# Editing an antibody Fv against an Actinomycetes transcriptional regulator

The target was a transcriptional regulator from Actinomycetes, or possibly one domain of it.

Target sequence: MNTTLTARCARSEGWWAVEVPEVPGLFTQARRLDQVPEAVVDAASLLTGRSRAELEGAVVQVLEES

Starting Fv, with heavy (HC) and light (LC) chains each numbered sequentially: VH: EVQLVESGGGVVQPGGSLRLSCVASGFTIRHHIINWVRQAPGKGLEWVAFVFFVLNSRYYAESVRGRFTISRDDSKNTVFLQMDSLRPEDTAIYYCAKGPGPDRPVYTFNNLEHWGQGTLVTVSS VL: QSALTQPASVSGSPGQSITISCTGTSSDVRGLNFSSWYRQHPGEAPKAIIFDVSTRASGISNRFSGSKFGNTASLTISGLQAEDEADYYCAALTLSSEVLFGGGTKVTVL

The structures and binding effects described here may be plausible, but all were computed and none was measured.

## Trial 1: HC H31Y

Tyrosine replaced HC H31 in CDR-H1. The starting design had no reliable placement on the target, so the histidine's partners were unknown. Predicted binding was essentially unchanged, and the edit was dropped. The larger aromatic ring left the placement just as uncertain.

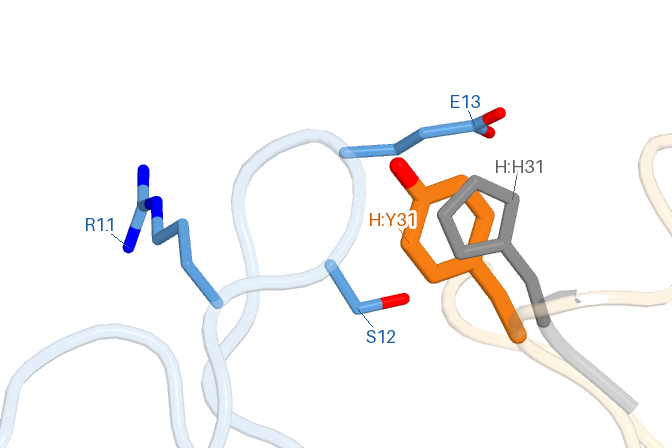
HC H31Y, with the old side chain in gray, the new one in orange, and target R11, S12 and E13 in blue. Each close-up shows one of several predicted models, with close polar atoms joined by dashes; the text follows the consensus of the predictions, so the two can differ.

## Trial 2: LC R30V

LC R30 in CDR-L1, whose contacts were also unknown, became valine. The variant scored about level with the starting design and was set aside. Trading a long, charged side chain for a short, hydrophobic one produced no trustworthy interface.

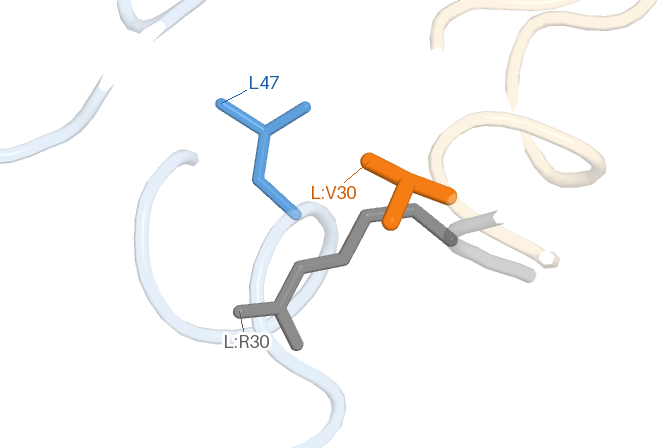
LC R30V and target L47, with the old binder superimposed on the new pose.

## Trial 3: HC L55F

In CDR-H2, HC L55, which had no assignable partners, was changed to the bulkier phenylalanine. Predicted binding stayed about the same, so the starting design was retained. The binding mode remained too uncertain to interpret.

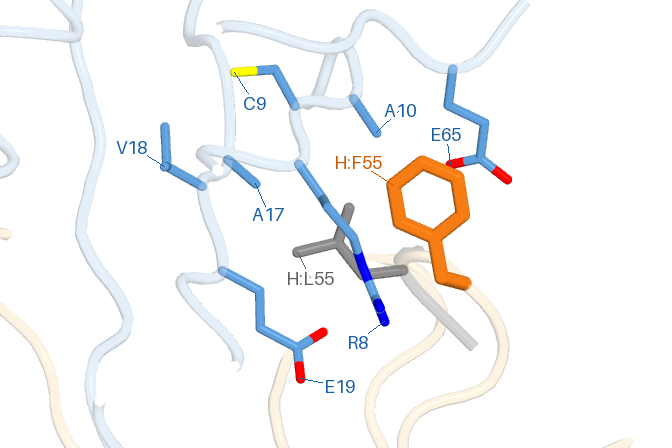
HC L55F with target R8, C9, A10, A17, V18, E19 and E65.

## Trial 4: HC H31N and HC S57T

HC H31 became asparagine, and HC S57 in CDR-H2 became threonine. Neither original residue had dependable contacts. Predicted binding improved, and both edits were carried forward.

An interface could now be described. HC N31 hydrogen-bonded to target S12 and E13, while HC T57 hydrogen-bonded to target E19 and lay against E19 and F27. The amide plausibly suited its polar neighbors, and threonine offered both a hydroxyl for the acid and a methyl group for the ring. Because the edits came together, neither could be credited alone.

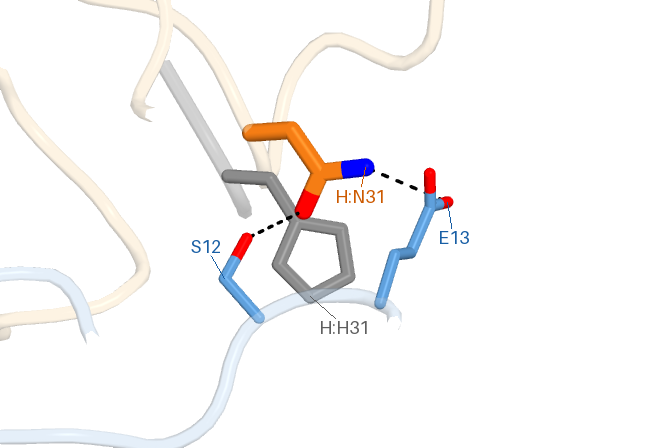
HC H31N with target S12 and E13.

## Trial 5: LC S97G

LC S97 in CDR-L3, which rested against target P24, was changed to glycine. This variant scored above the best design so far and took its place.

The glycine only grazed target P24 and G25. Elsewhere, HC L55 gained contact with target R8, LC R30 reached target L47, and HC Y107 formed a hydrogen bond to the backbone of target T28, while HC F109 left target F27. Removing the side chain may have let the surrounding loops settle more closely.

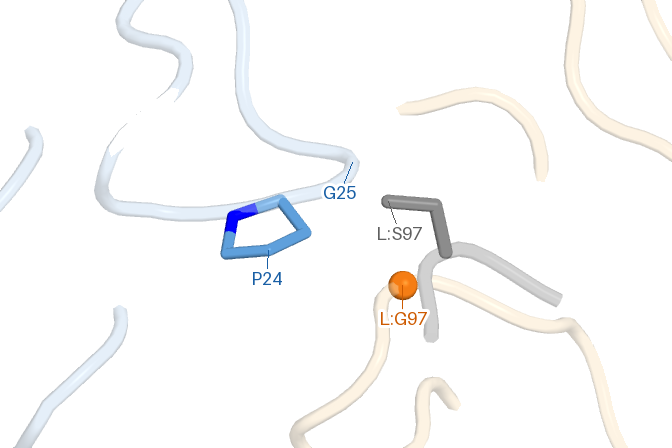
LC S97G with target P24 and G25.

## Trial 6: HC Y107K

Lysine replaced HC Y107 in CDR-H3. The tyrosine had lain against target F27 and T28, with a backbone-to-backbone hydrogen bond to F27 and a further bond to the T28 backbone. Predicted binding was reduced, so tyrosine stayed.

The lysine touched only target L46. HC R30, P102 and P105 also lost interactions with target R11, A17 and T28, respectively. A flexible, charged chain probably could not anchor the loop as the ring had.

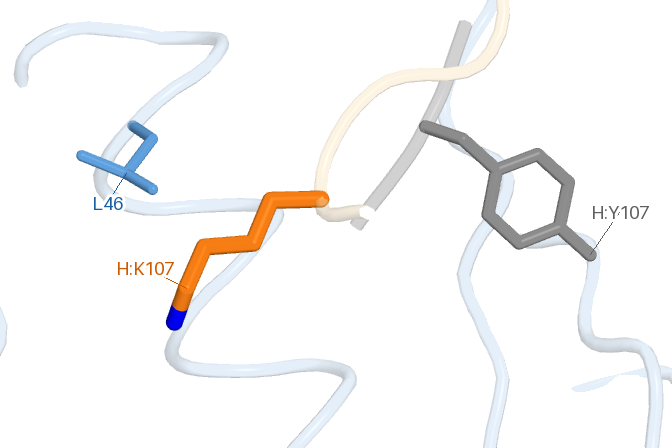
HC Y107K and target L46, with the old binder superimposed on the new pose.

## Trial 7: HC F52T

HC F52 in CDR-H2, whose ring contacted target A17 and F27, became threonine. The variant scored below the best design so far and was discarded.

The binder shifted, and the threonine touched and hydrogen-bonded to target E19 instead. HC F53 and V54 moved onto target A17, but HC F50 lost target F27, and hydrogen bonds to target R8 and R11 disappeared. The new polar bond apparently did not make up for taking a ring off a hydrophobic patch.

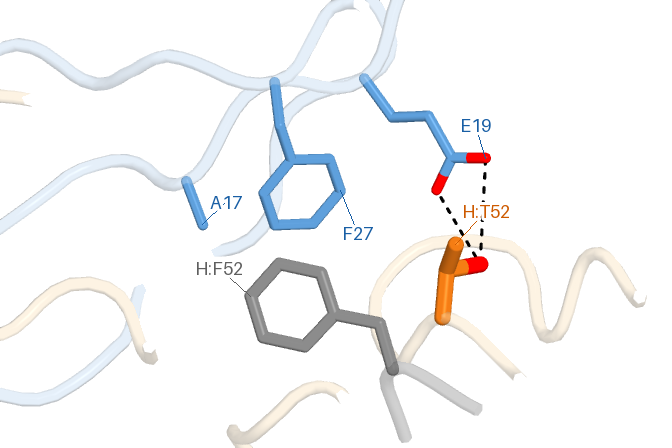
HC F52T with target A17, E19 and F27.

## Trial 8: HC F109N

HC F109 in CDR-H3, which sat against target G25, was changed to asparagine. The edit improved predicted binding and joined the best design so far.

The asparagine merely brushed target G25, so the contacts did not explain the gain. Possibly a large hydrophobic ring was poorly buried beside a glycine, and a smaller polar group suited the spot better.

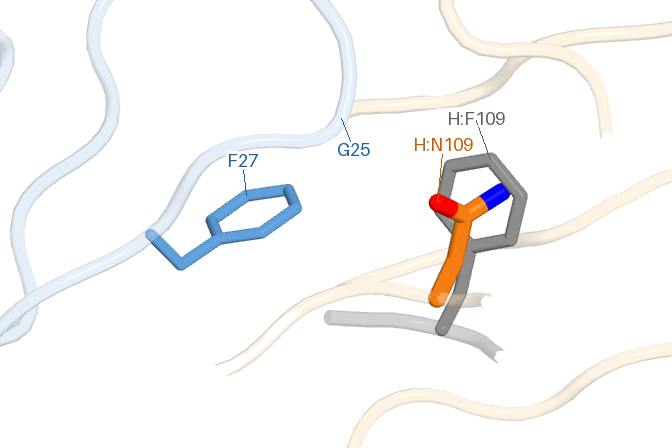
HC F109N with target G25 and F27.

## Trial 9: HC P102L

Leucine replaced HC P102 in CDR-H3. The proline had nestled against target W15 and A17 while its backbone hydrogen-bonded to target Q29. Predicted binding was reduced, and the edit was not kept.

The leucine touched target S12 and A17 but lost W15 and the bond to Q29. HC P105 gained a backbone bond with target Q29, whereas HC F52 lost target A17 and HC L55 lost target R8. Proline's compact, rigid ring likely held the loop in a shape that fitted beside the tryptophan.

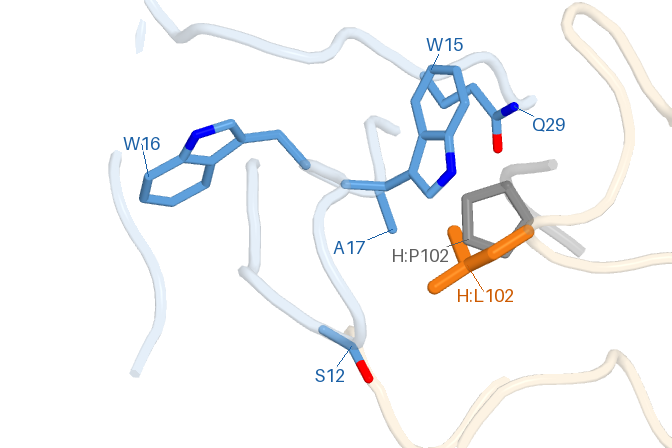
HC P102L with target S12, W15, W16, A17 and Q29.

## Trial 10: HC Y107K

Lysine was tried again at HC 107, now in the design carrying HC F109N. The tyrosine still contacted target F27 and T28 and bonded to their backbones. The result scored below the best design so far, which was retained.

This time lysine preserved the contact and backbone bond with target F27 and added a hydrogen bond to target Q29. However, it lost target T28, and HC V106 lost target L46, among other changes. Backbone pairing with target F27 thus seemed insufficient without the tyrosine side chain.

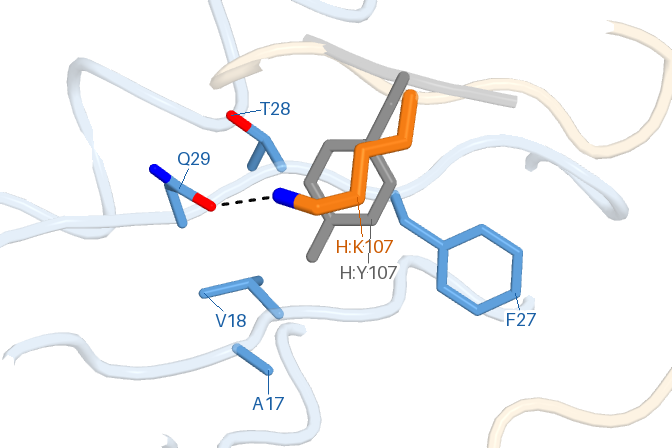
HC Y107K with target A17, V18, F27, T28 and Q29.

## Trial 11: HC F50L

HC F50 in CDR-H2, which leaned on target F27, became leucine. This reduced predicted binding, so phenylalanine was kept.

The leucine made no consistent contact with the target, and HC F52 and L55 lost target A17 and R8, respectively. Although still hydrophobic, leucine probably lacked the reach and flat face needed to meet target F27.

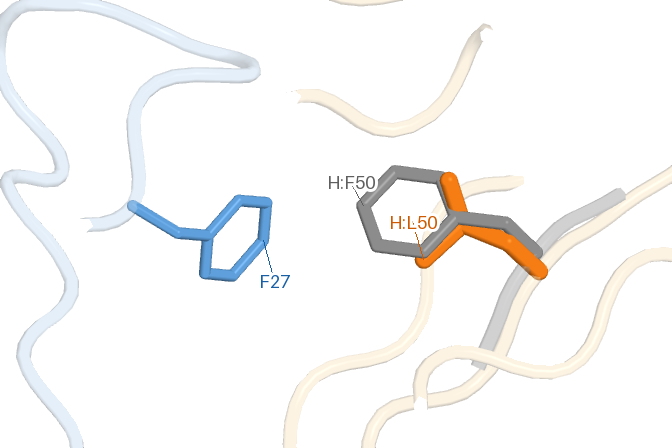
HC F50L with target F27.

## Trial 12: HC Y107W

Tryptophan replaced HC Y107, the residue lying along target F27 and T28 and hydrogen-bonding to both backbones. The variant scored far below the best design so far and was rejected.

Tryptophan kept the backbone bond with target F27 and touched F27, T28 and Q29. Yet the bond to the target T28 backbone was gone, as was the one from LC R30 to the target P24 backbone. Both lysine variants had also lacked that T28 bond, suggesting a role for tyrosine's hydroxyl, though the contacts did not fully explain so large a drop.

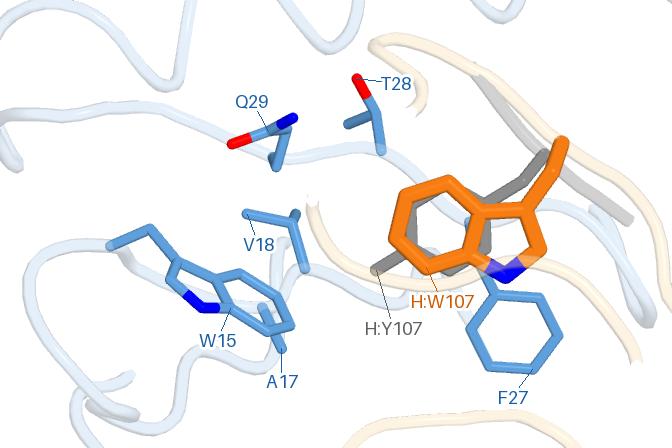
HC Y107W with target W15, A17, V18, F27, T28 and Q29.

## Trial 13: HC P102K and HC Y107S

HC P102, which engaged target W15, A17 and Q29, became lysine, and HC Y107, which engaged target F27 and T28, became serine. Predicted binding was greatly reduced, and neither edit was carried forward.

The lysine kept the backbone bond to target Q29 and formed a salt bridge with target E13, but left W15 and A17. The serine retained only the backbone bond with target F27. Lost nonpolar contact probably outweighed the salt bridge, although the effects of the two edits could not be separated.

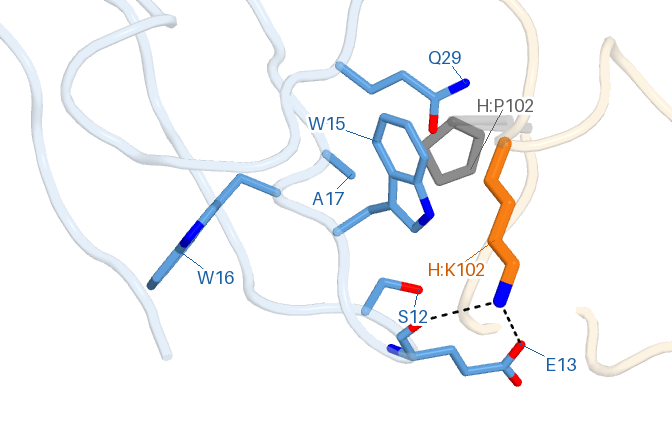
HC P102K with target S12, E13, W15, W16, A17 and Q29.

## Trial 14: HC N31E

HC N31, by now hydrogen-bonded only to target S12, was changed to glutamate. Predicted binding was sharply reduced, so asparagine remained.

Glutamate still bonded to target S12 and added a bond to the target E13 backbone. Nearby contacts rearranged, with HC R30 losing its bond to the target R11 backbone and HC F52 losing target A17. A negative charge near the acidic target E13 may have been unfavorable despite the added hydrogen bond.

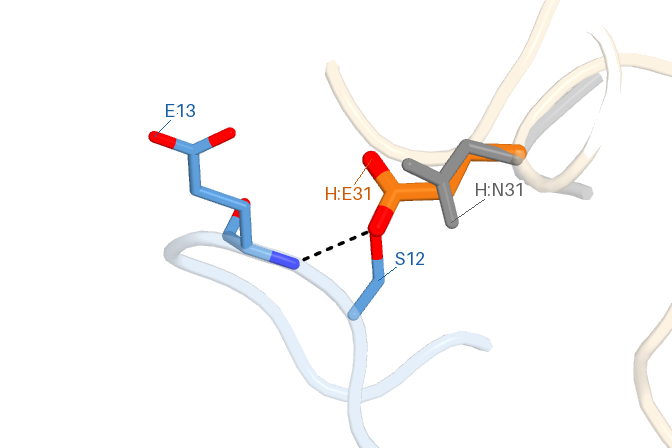
HC N31E with target S12 and E13.

## Trial 15: HC D103E

HC D103 in CDR-H3, which only skimmed target W15 and Q29, was lengthened to glutamate. Predicted binding was about the same, and the edit was not adopted. Glutamate made the same faint contacts, suggesting that neither acid contributed much to the interface.

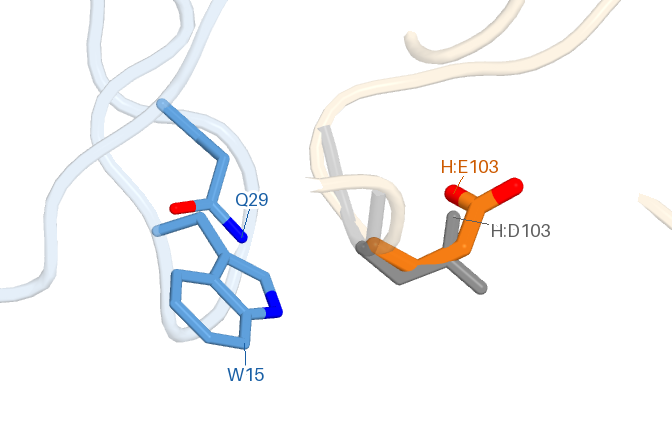
HC D103E with target W15 and Q29.

## The final design: HC H31N, S57T and F109N with LC S97G

The best design overall came from trial 8. It scored far above the starting design, and its interface was predicted with moderate confidence.

Final sequence: VH: EVQLVESGGGVVQPGGSLRLSCVASGFTIRNHIINWVRQAPGKGLEWVAFVFFVLNTRYYAESVRGRFTISRDDSKNTVFLQMDSLRPEDTAIYYCAKGPGPDRPVYTNNNLEHWGQGTLVTVSS VL: QSALTQPASVSGSPGQSITISCTGTSSDVRGLNFSSWYRQHPGEAPKAIIFDVSTRASGISNRFSGSKFGNTASLTISGLQAEDEADYYCAALTLSGEVLFGGGTKVTVL

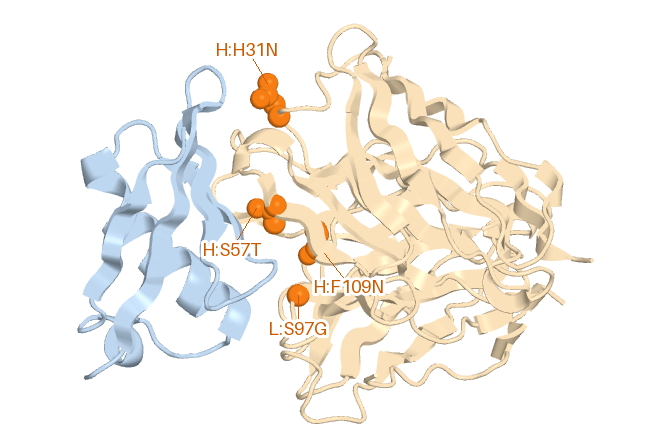
The final complex, with the target in pale blue, the binder in pale orange, and side chains that differ from the start as orange spheres.

## What the predictions favored

The modelled interface centered on the target strands carrying A17 and F27. HC I33, F50, F52, L55 and Y107 surrounded target F27, while HC V106, LC R30 and LC F34 covered a second patch around target L46 and L47.

The predictions favored phenylalanine at HC 50 and 52, proline at HC 102 beside target W15, and specifically tyrosine at HC 107. At the polar margins they favored small, neutral hydrogen-bonding side chains, introduced as a pair: asparagine at HC 31 for target S12, and threonine at HC 57 for target R8 and E19. Near target P24 and G25 they preferred less bulk, with glycine at LC 97 and asparagine at HC 109.

The changes to avoid, on these predictions, were smaller side chains at HC 50 or 52, leucine at HC 102, lysine or tryptophan at HC 107, and glutamate at HC 31. New hydrogen bonds or a salt bridge did not rescue designs that gave up the close fit around target A17, F27 and T28.